The target is a bacterial putative pre-16S rRNA nuclease.

Target sequence (residues written without a prefix): MPESKPNGRILALDLGRRRVGSAVSDELGITAQGLECFEIRGRQGLLARIKEYQQRFPITAIVLGKPSHLDGSPTGLSRMVEETKIFLERRLQLPVHLYDERFTSKIAQQSLHQSGIKLKNNKCLLDKTAATIILTDYLKDHAAS

Starting antibody Fv (heavy chain H:, light chain L:, each numbered sequentially): VH: QVQLQESGPGLVKPSETLSLTCTVSGFSVSEYNLHWVRQAPGKGLEWLGVIVGGVYTDYNTPFTSRLTISVDTSKNQFSLKLSSVTAADTAVYYCARSIRTYLDHWGQGTLVTVSS VL: EIVLTQSPDFQSVTPKEKVTITCRASQSVSSSLHWYQQKPDQSPKLLIKHATELVSGIPSRFSGSGSGTDFTLTINSLEAEDAATYYCQQGSGSPMTFGQGTKLEIK

Every structure and effect here comes from comparing computer-predicted interfaces, and none is measured.

Problem: What does the swap L:S92E do in CDR-L3?

Solution: It brings a large predicted loss. L:S92 hydrogen-bonds to target R102 through its backbone, and the mutant has no reliable placement on the target. Glutamate might seem a natural partner for arginine, but its longer, charged side chain may not fit here.

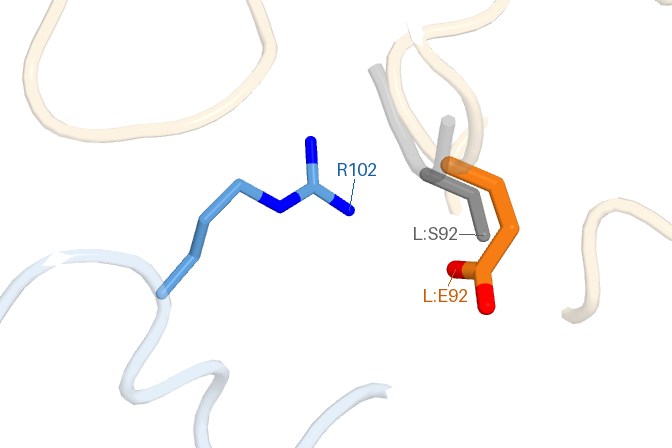
L:S92E beside target R102, with the old side chain gray, the new one orange and the target blue. Throughout, dashed lines are the polar contacts of just the one model drawn; a bond that most other predictions lack is treated as absent in the text.

Problem: How do L:H50N and L:S56N fare together in CDR-L2?

Solution: The modelled interface deteriorates sharply, leaving the pose uncertain. L:H50 hydrogen-bonds to D141, whereas L:S56 only grazes S145. The shorter asparagine may fail to reach D141, though neither swap is tested alone.

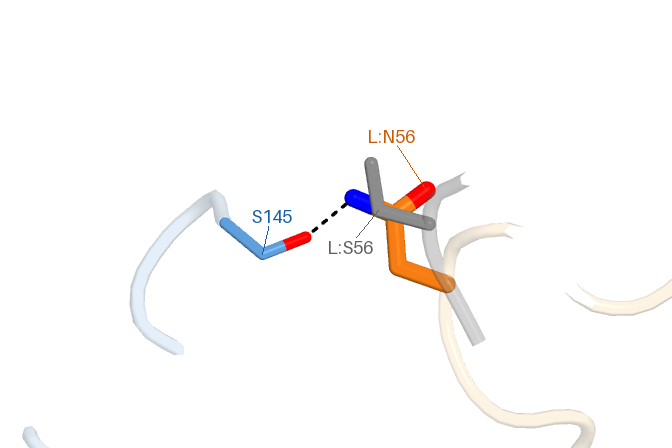
L:S56N near target S145.

Problem: What follows from H:Y32N in CDR-H1 with L:G93P in CDR-L3?

Solution: The pair is computed to be highly unfavorable. H:Y32 and L:G93 only brush K140 and R102, respectively, and the mutant cannot be placed reliably, so contacts explain little. Proline may restrict the loop, or the tyrosine ring may be missed.

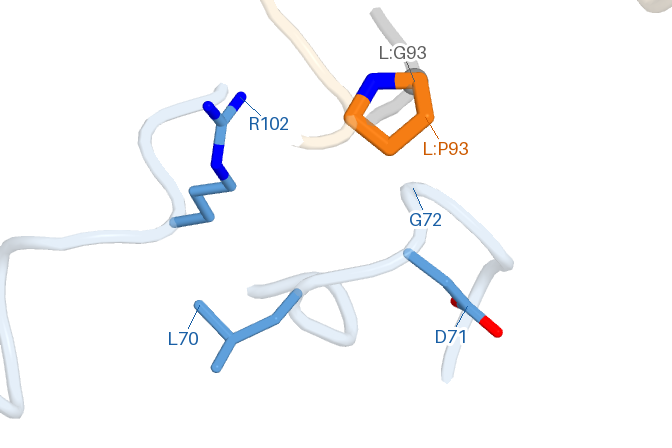
L:G93P with target L70, D71, G72 and R102.

Problem: What happens with H:R100S in CDR-H3 plus L:S94D in CDR-L3?

Solution: This mutant underperforms in silico and has no dependable pose. H:R100 lies against Y99, forms a salt bridge with D137, and hydrogen-bonds to T104 and the backbones of D100 and R102. Serine probably cannot span that network, although the new charge at L:94, near L70 and R102, may also contribute.

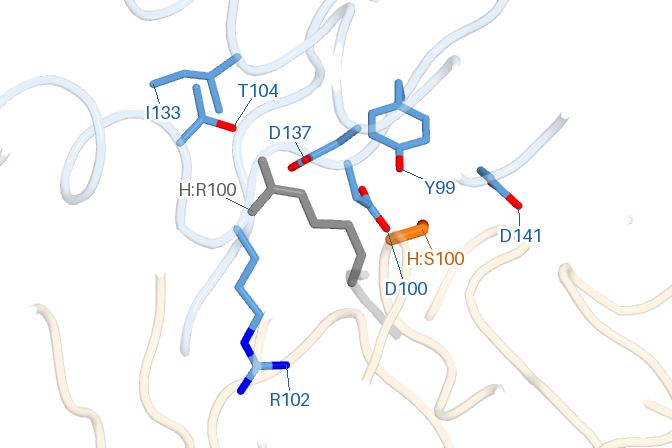
H:R100S among target Y99, D100, R102, T104 and D137.

Problem: What is the effect of H:R100K alone?

Solution: It is predicted to diminish binding greatly, and no convincing complex emerges. Lysine keeps the positive charge but lacks arginine's flat, branched array of hydrogen-bond donors. In the starting pose, charge alone appears insufficient.

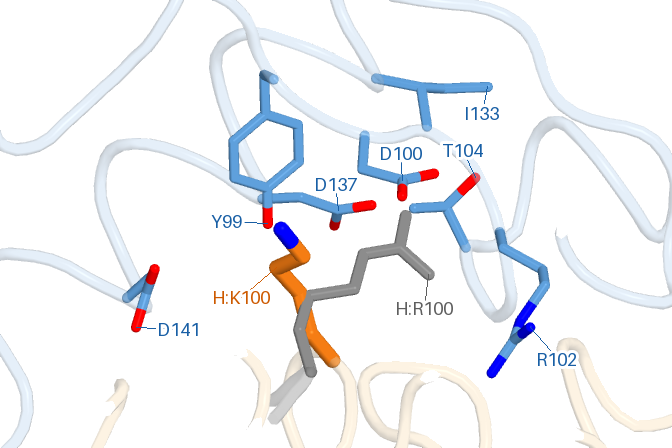
H:R100K among target Y99, D100, R102, T104 and D137.

Problem: How does the design respond to H:G53L in CDR-H2 with L:E53Q in CDR-L2?

Solution: The modelled interface improves, and this mutant replaces the start as the best design so far. H:G53 has no steady partner, while leucine reaches lightly to I107, I133 and K140, plausibly covering some nonpolar surface. L:Q53 gives up a faint contact with H142. Neither swap can take sole credit.

The pose also shifts. H:Y32 now rests against K140, H:V55 against I107 and H:Y56 against Q110. H:I99 leaves D137, and H:R100 loses its hydrogen bonds to R102 and T104.

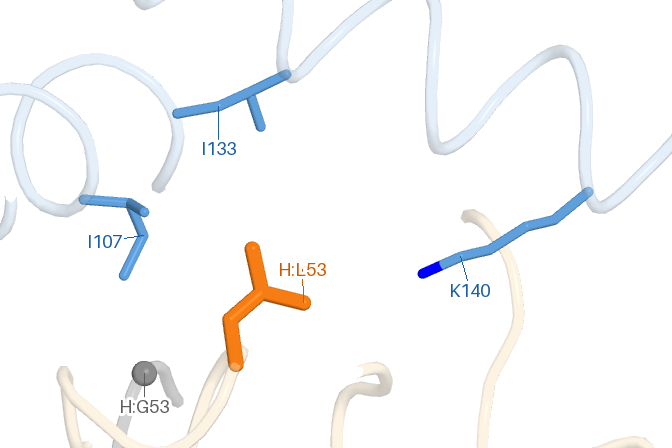
H:G53L with target I107, I133 and K140.

Problem: What comes of adding H:I99L in CDR-H3 and L:S94I?

Solution: A large predicted loss results, with no trustworthy pose. In the best design so far, H:I99 sits against K140 and D141, and L:S94 shares a backbone-to-backbone hydrogen bond with D71. Leucine's different branching could spoil the first fit, or isoleucine's bulk could disturb the second.

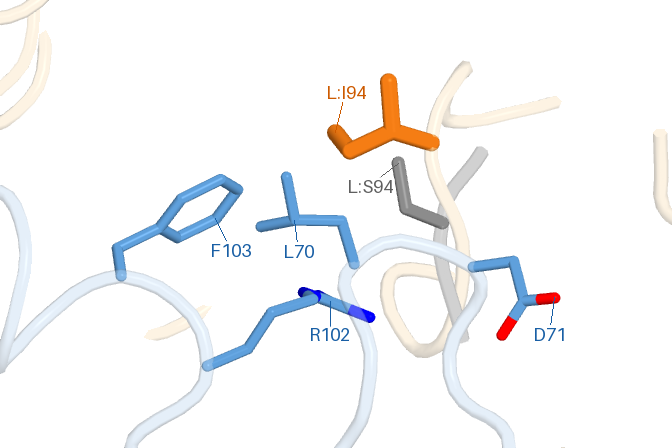
L:S94I near target L70, D71, R102 and F103.

Problem: How does H:Y56W in CDR-H2 fare alongside L:S94D?

Solution: The mutant underperforms badly in silico, and its placement is unresolved. H:Y56 nestles among F103, K106, I107 and Q110, where tryptophan may be too large. Aspartate at L:94 could also be repelled by D71, so the cause remains open.

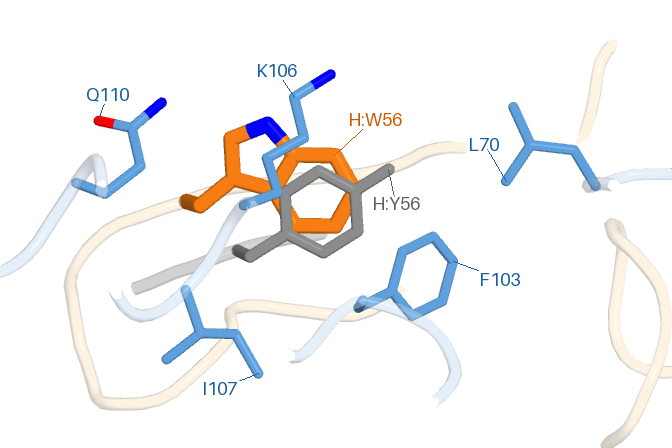
H:Y56W among target F103, K106, I107 and Q110.

Problem: What do H:V29I in CDR-H1 and H:R100M do together?

Solution: The modelled interface holds level, and neither swap is kept. H:29 has no steady target contact either way. In the shifted pose, H:R100 forms a salt bridge with D141 and a hydrogen bond to the L98 backbone. Methionine loses both but still lies against Y99 and D141 and keeps a backbone hydrogen bond to D137, suggesting that the charge is now dispensable. The bond from L:G93 to R102 also disappears.

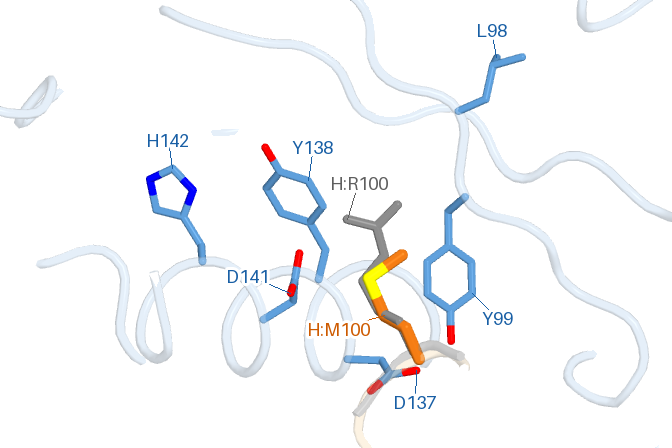
H:R100M with target L98, Y99, D137 and D141.

Problem: What about the neighboring CDR-L3 swaps L:S92A and L:G93S?

Solution: Predicted binding is about the same, so the best design so far stands. L:A92 stays lightly in touch with R102 but loses serine's faint contacts with G72 and D100. L:S93 merely grazes R102, where glycine makes a backbone hydrogen bond. That bond seems to contribute little.

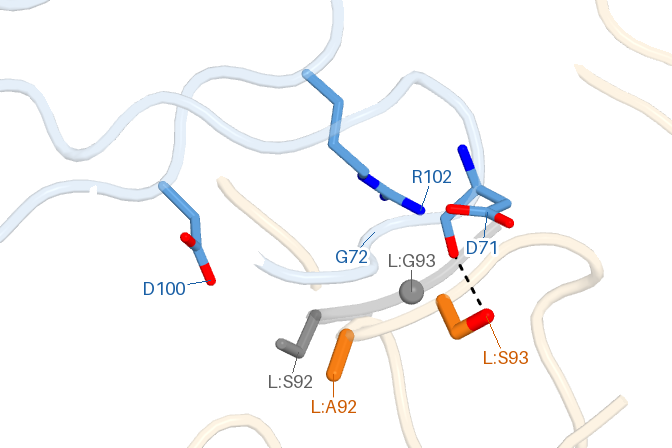
L:S92A and L:G93S near target D71, G72, D100 and R102.

Problem: How does H:R100K behave in this background, paired with L:S94K?

Solution: The pair is computed to be roughly neutral and is not carried forward. H:K100 retains the Y99 contact and the D141 salt bridge, though not the bonds to L98 and D137. L:K94 keeps the backbone bond with D71 and also leans against it, while L:G93 loses its bond to R102. The contrast with H:R100K alone may reflect the shifted pose or compensation by L:K94.

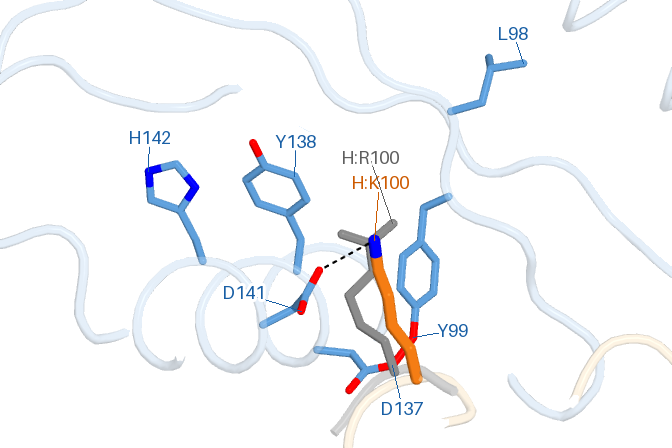
H:R100K with target L98, Y99, D137 and D141.

Problem: What results from H:V52A in CDR-H2 with H:R100P?

Solution: The result is a predicted gain, and both swaps enter the best design so far. The smaller H:A52 keeps I107 but releases F103. H:P100 gives up arginine's salt bridge and hydrogen bonds and fits against Y99, R102 and D137. Elsewhere, H:T101 meets R102 and L:S30 hydrogen-bonds to K66, while H:Y56 loses its packing with Q110 and L:H50 with D141. Proline may hold CDR-H3 in a useful shape, or alanine may ease crowding, but their shares cannot be separated.

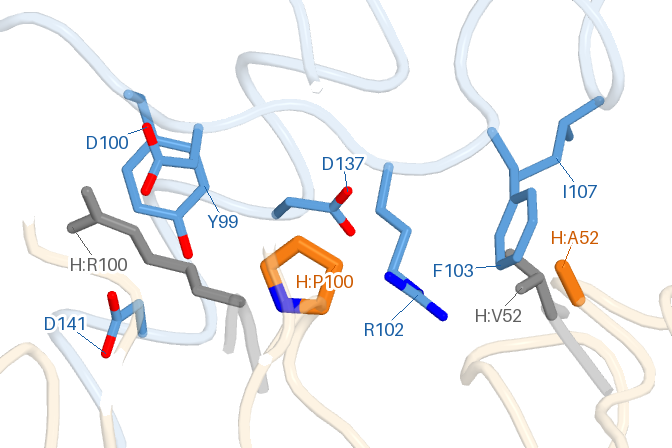
H:R100P and H:V52A with target Y99, R102, F103, I107 and D137.

Problem: What does H:V55T do in CDR-H2?

Solution: The modelled interface deteriorates. Valine contacts both Q110 and Q114, whereas threonine retains only Q114. H:Y56 trades I107 for Q110 and H:T101 leaves R102, and new light-chain contacts with D141 and L70 do not make up the difference. Since threonine is similar in shape but has a hydroxyl in place of a methyl, the site appears to prefer a nonpolar surface.

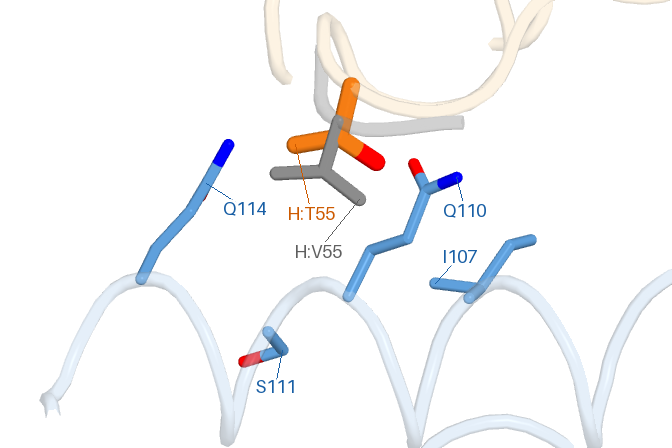
H:V55T beside target I107, Q110, S111 and Q114.

Problem: How does L:M96E in CDR-L3 fare?

Solution: It is predicted to boost binding and joins the best design so far. Glutamate lies against R102 as methionine does and adds a salt bridge to it. This swap is made alone, so the charge pairing is a likely cause, apparently outweighing the loss of the L:G93 backbone bond to the same arginine.

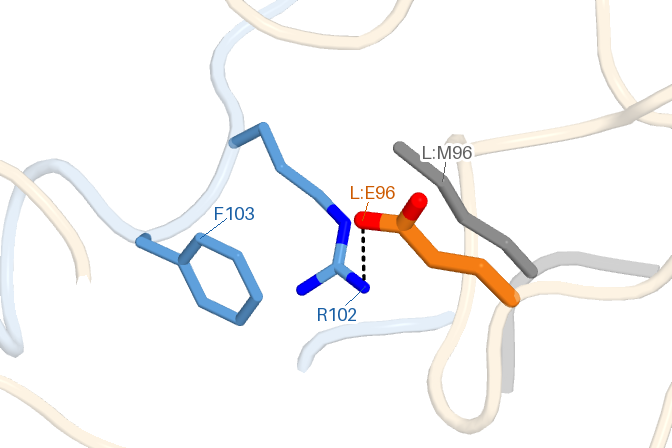
L:M96E beside target R102 and F103.

Problem: What happens when H:Y32H is combined with L:S94Q?

Solution: The combination is computed to be unfavorable. Histidine still rests against K140, and glutamine adds only a light touch on L70 to the one on R102, so the local contacts explain little. The cost may be indirect: H:L53 loses I133 and H:D58 loses F103, although H:N33 picks up F103.

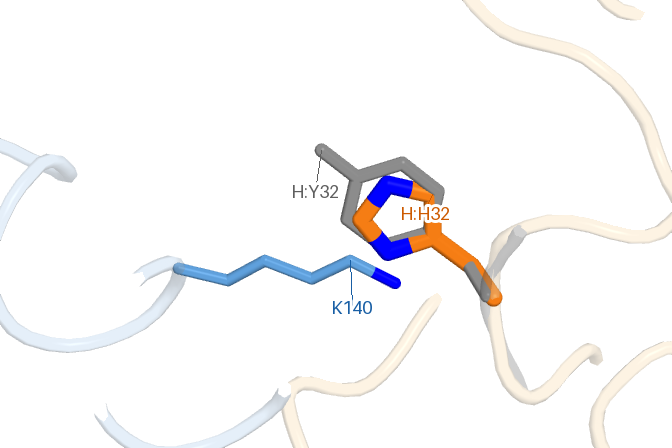
H:Y32H beside target K140.

Problem: What is the effect of H:V55L with L:G93W?

Solution: The predicted loss is large. H:V55 here contacts I107, Q110 and Q114, while leucine meets S111 and Q114. Tryptophan finds target H69 and L70, but H:L53 parts from I133, H:Y56 from I107 and H:T101 from R102. One or both larger side chains may push the antibody away from its central contacts.

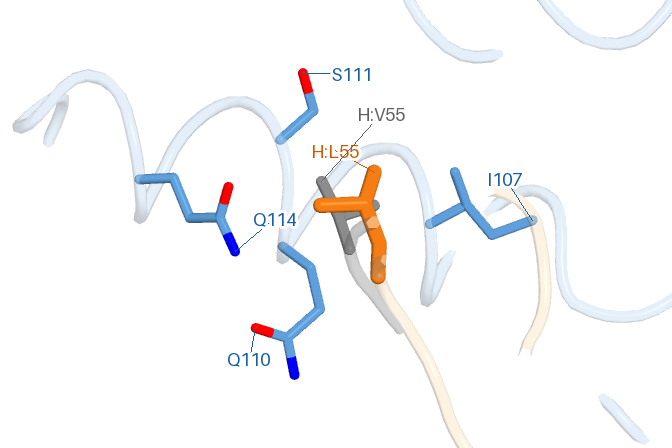
H:V55L beside target I107, Q110, S111 and Q114.

The best design overall carries H:V52A, H:G53L, H:R100P, L:E53Q and L:M96E. It far outperforms the start in silico, though its interface is predicted with only moderate confidence.

Final sequence: VH: QVQLQESGPGLVKPSETLSLTCTVSGFSVSEYNLHWVRQAPGKGLEWLGVIALGVYTDYNTPFTSRLTISVDTSKNQFSLKLSSVTAADTAVYYCARSIPTYLDHWGQGTLVTVSS VL: EIVLTQSPDFQSVTPKEKVTITCRASQSVSSSLHWYQQKPDQSPKLLIKHATQLVSGIPSRFSGSGSGTDFTLTINSLEAEDAATYYCQQGSGSPETFGQGTKLEIK

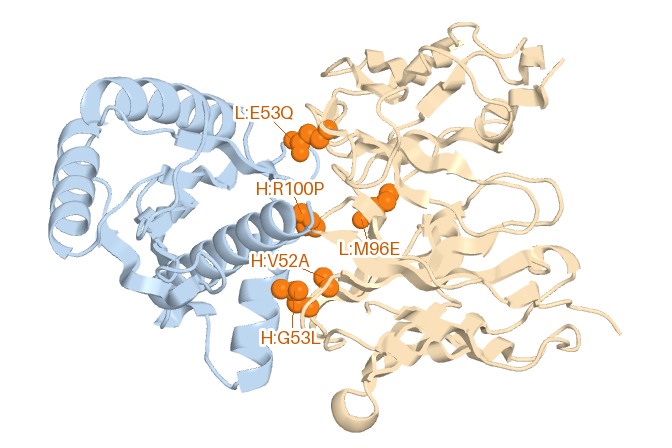
The whole final complex, with the target pale blue, the binder pale orange and side chains that differ from the start as orange spheres.

The predictions favor a binder that covers the target's nonpolar F103, I107 and I133 with CDR-H2. The preferred set is a small alanine at H:52, leucine at H:53, a compact nonpolar valine at H:55 and tyrosine at H:56, with H:V50 and H:D58 also against F103. For R102, they favor an acidic partner at L:96, supported by H:T101 and the L:G91 backbone. Around K140 and D141, they favor keeping the packing of H:Y32 and H:I99, the hydrogen bonds of H:E31, H:Y102 and L:H50, and the salt bridge from L:K49. The choice at H:100 appears to depend on pose, with arginine suiting the starting arrangement and proline, alongside H:A52, the shifted one.

The predictions argue against glutamate at L:92 and threonine at H:55. With less certainty, because these swaps come in pairs, they also disfavor extra bulk at H:55 or H:56, proline or tryptophan at L:93, aspartate at L:94, and the tested replacements of H:Y32, H:I99 and L:H50.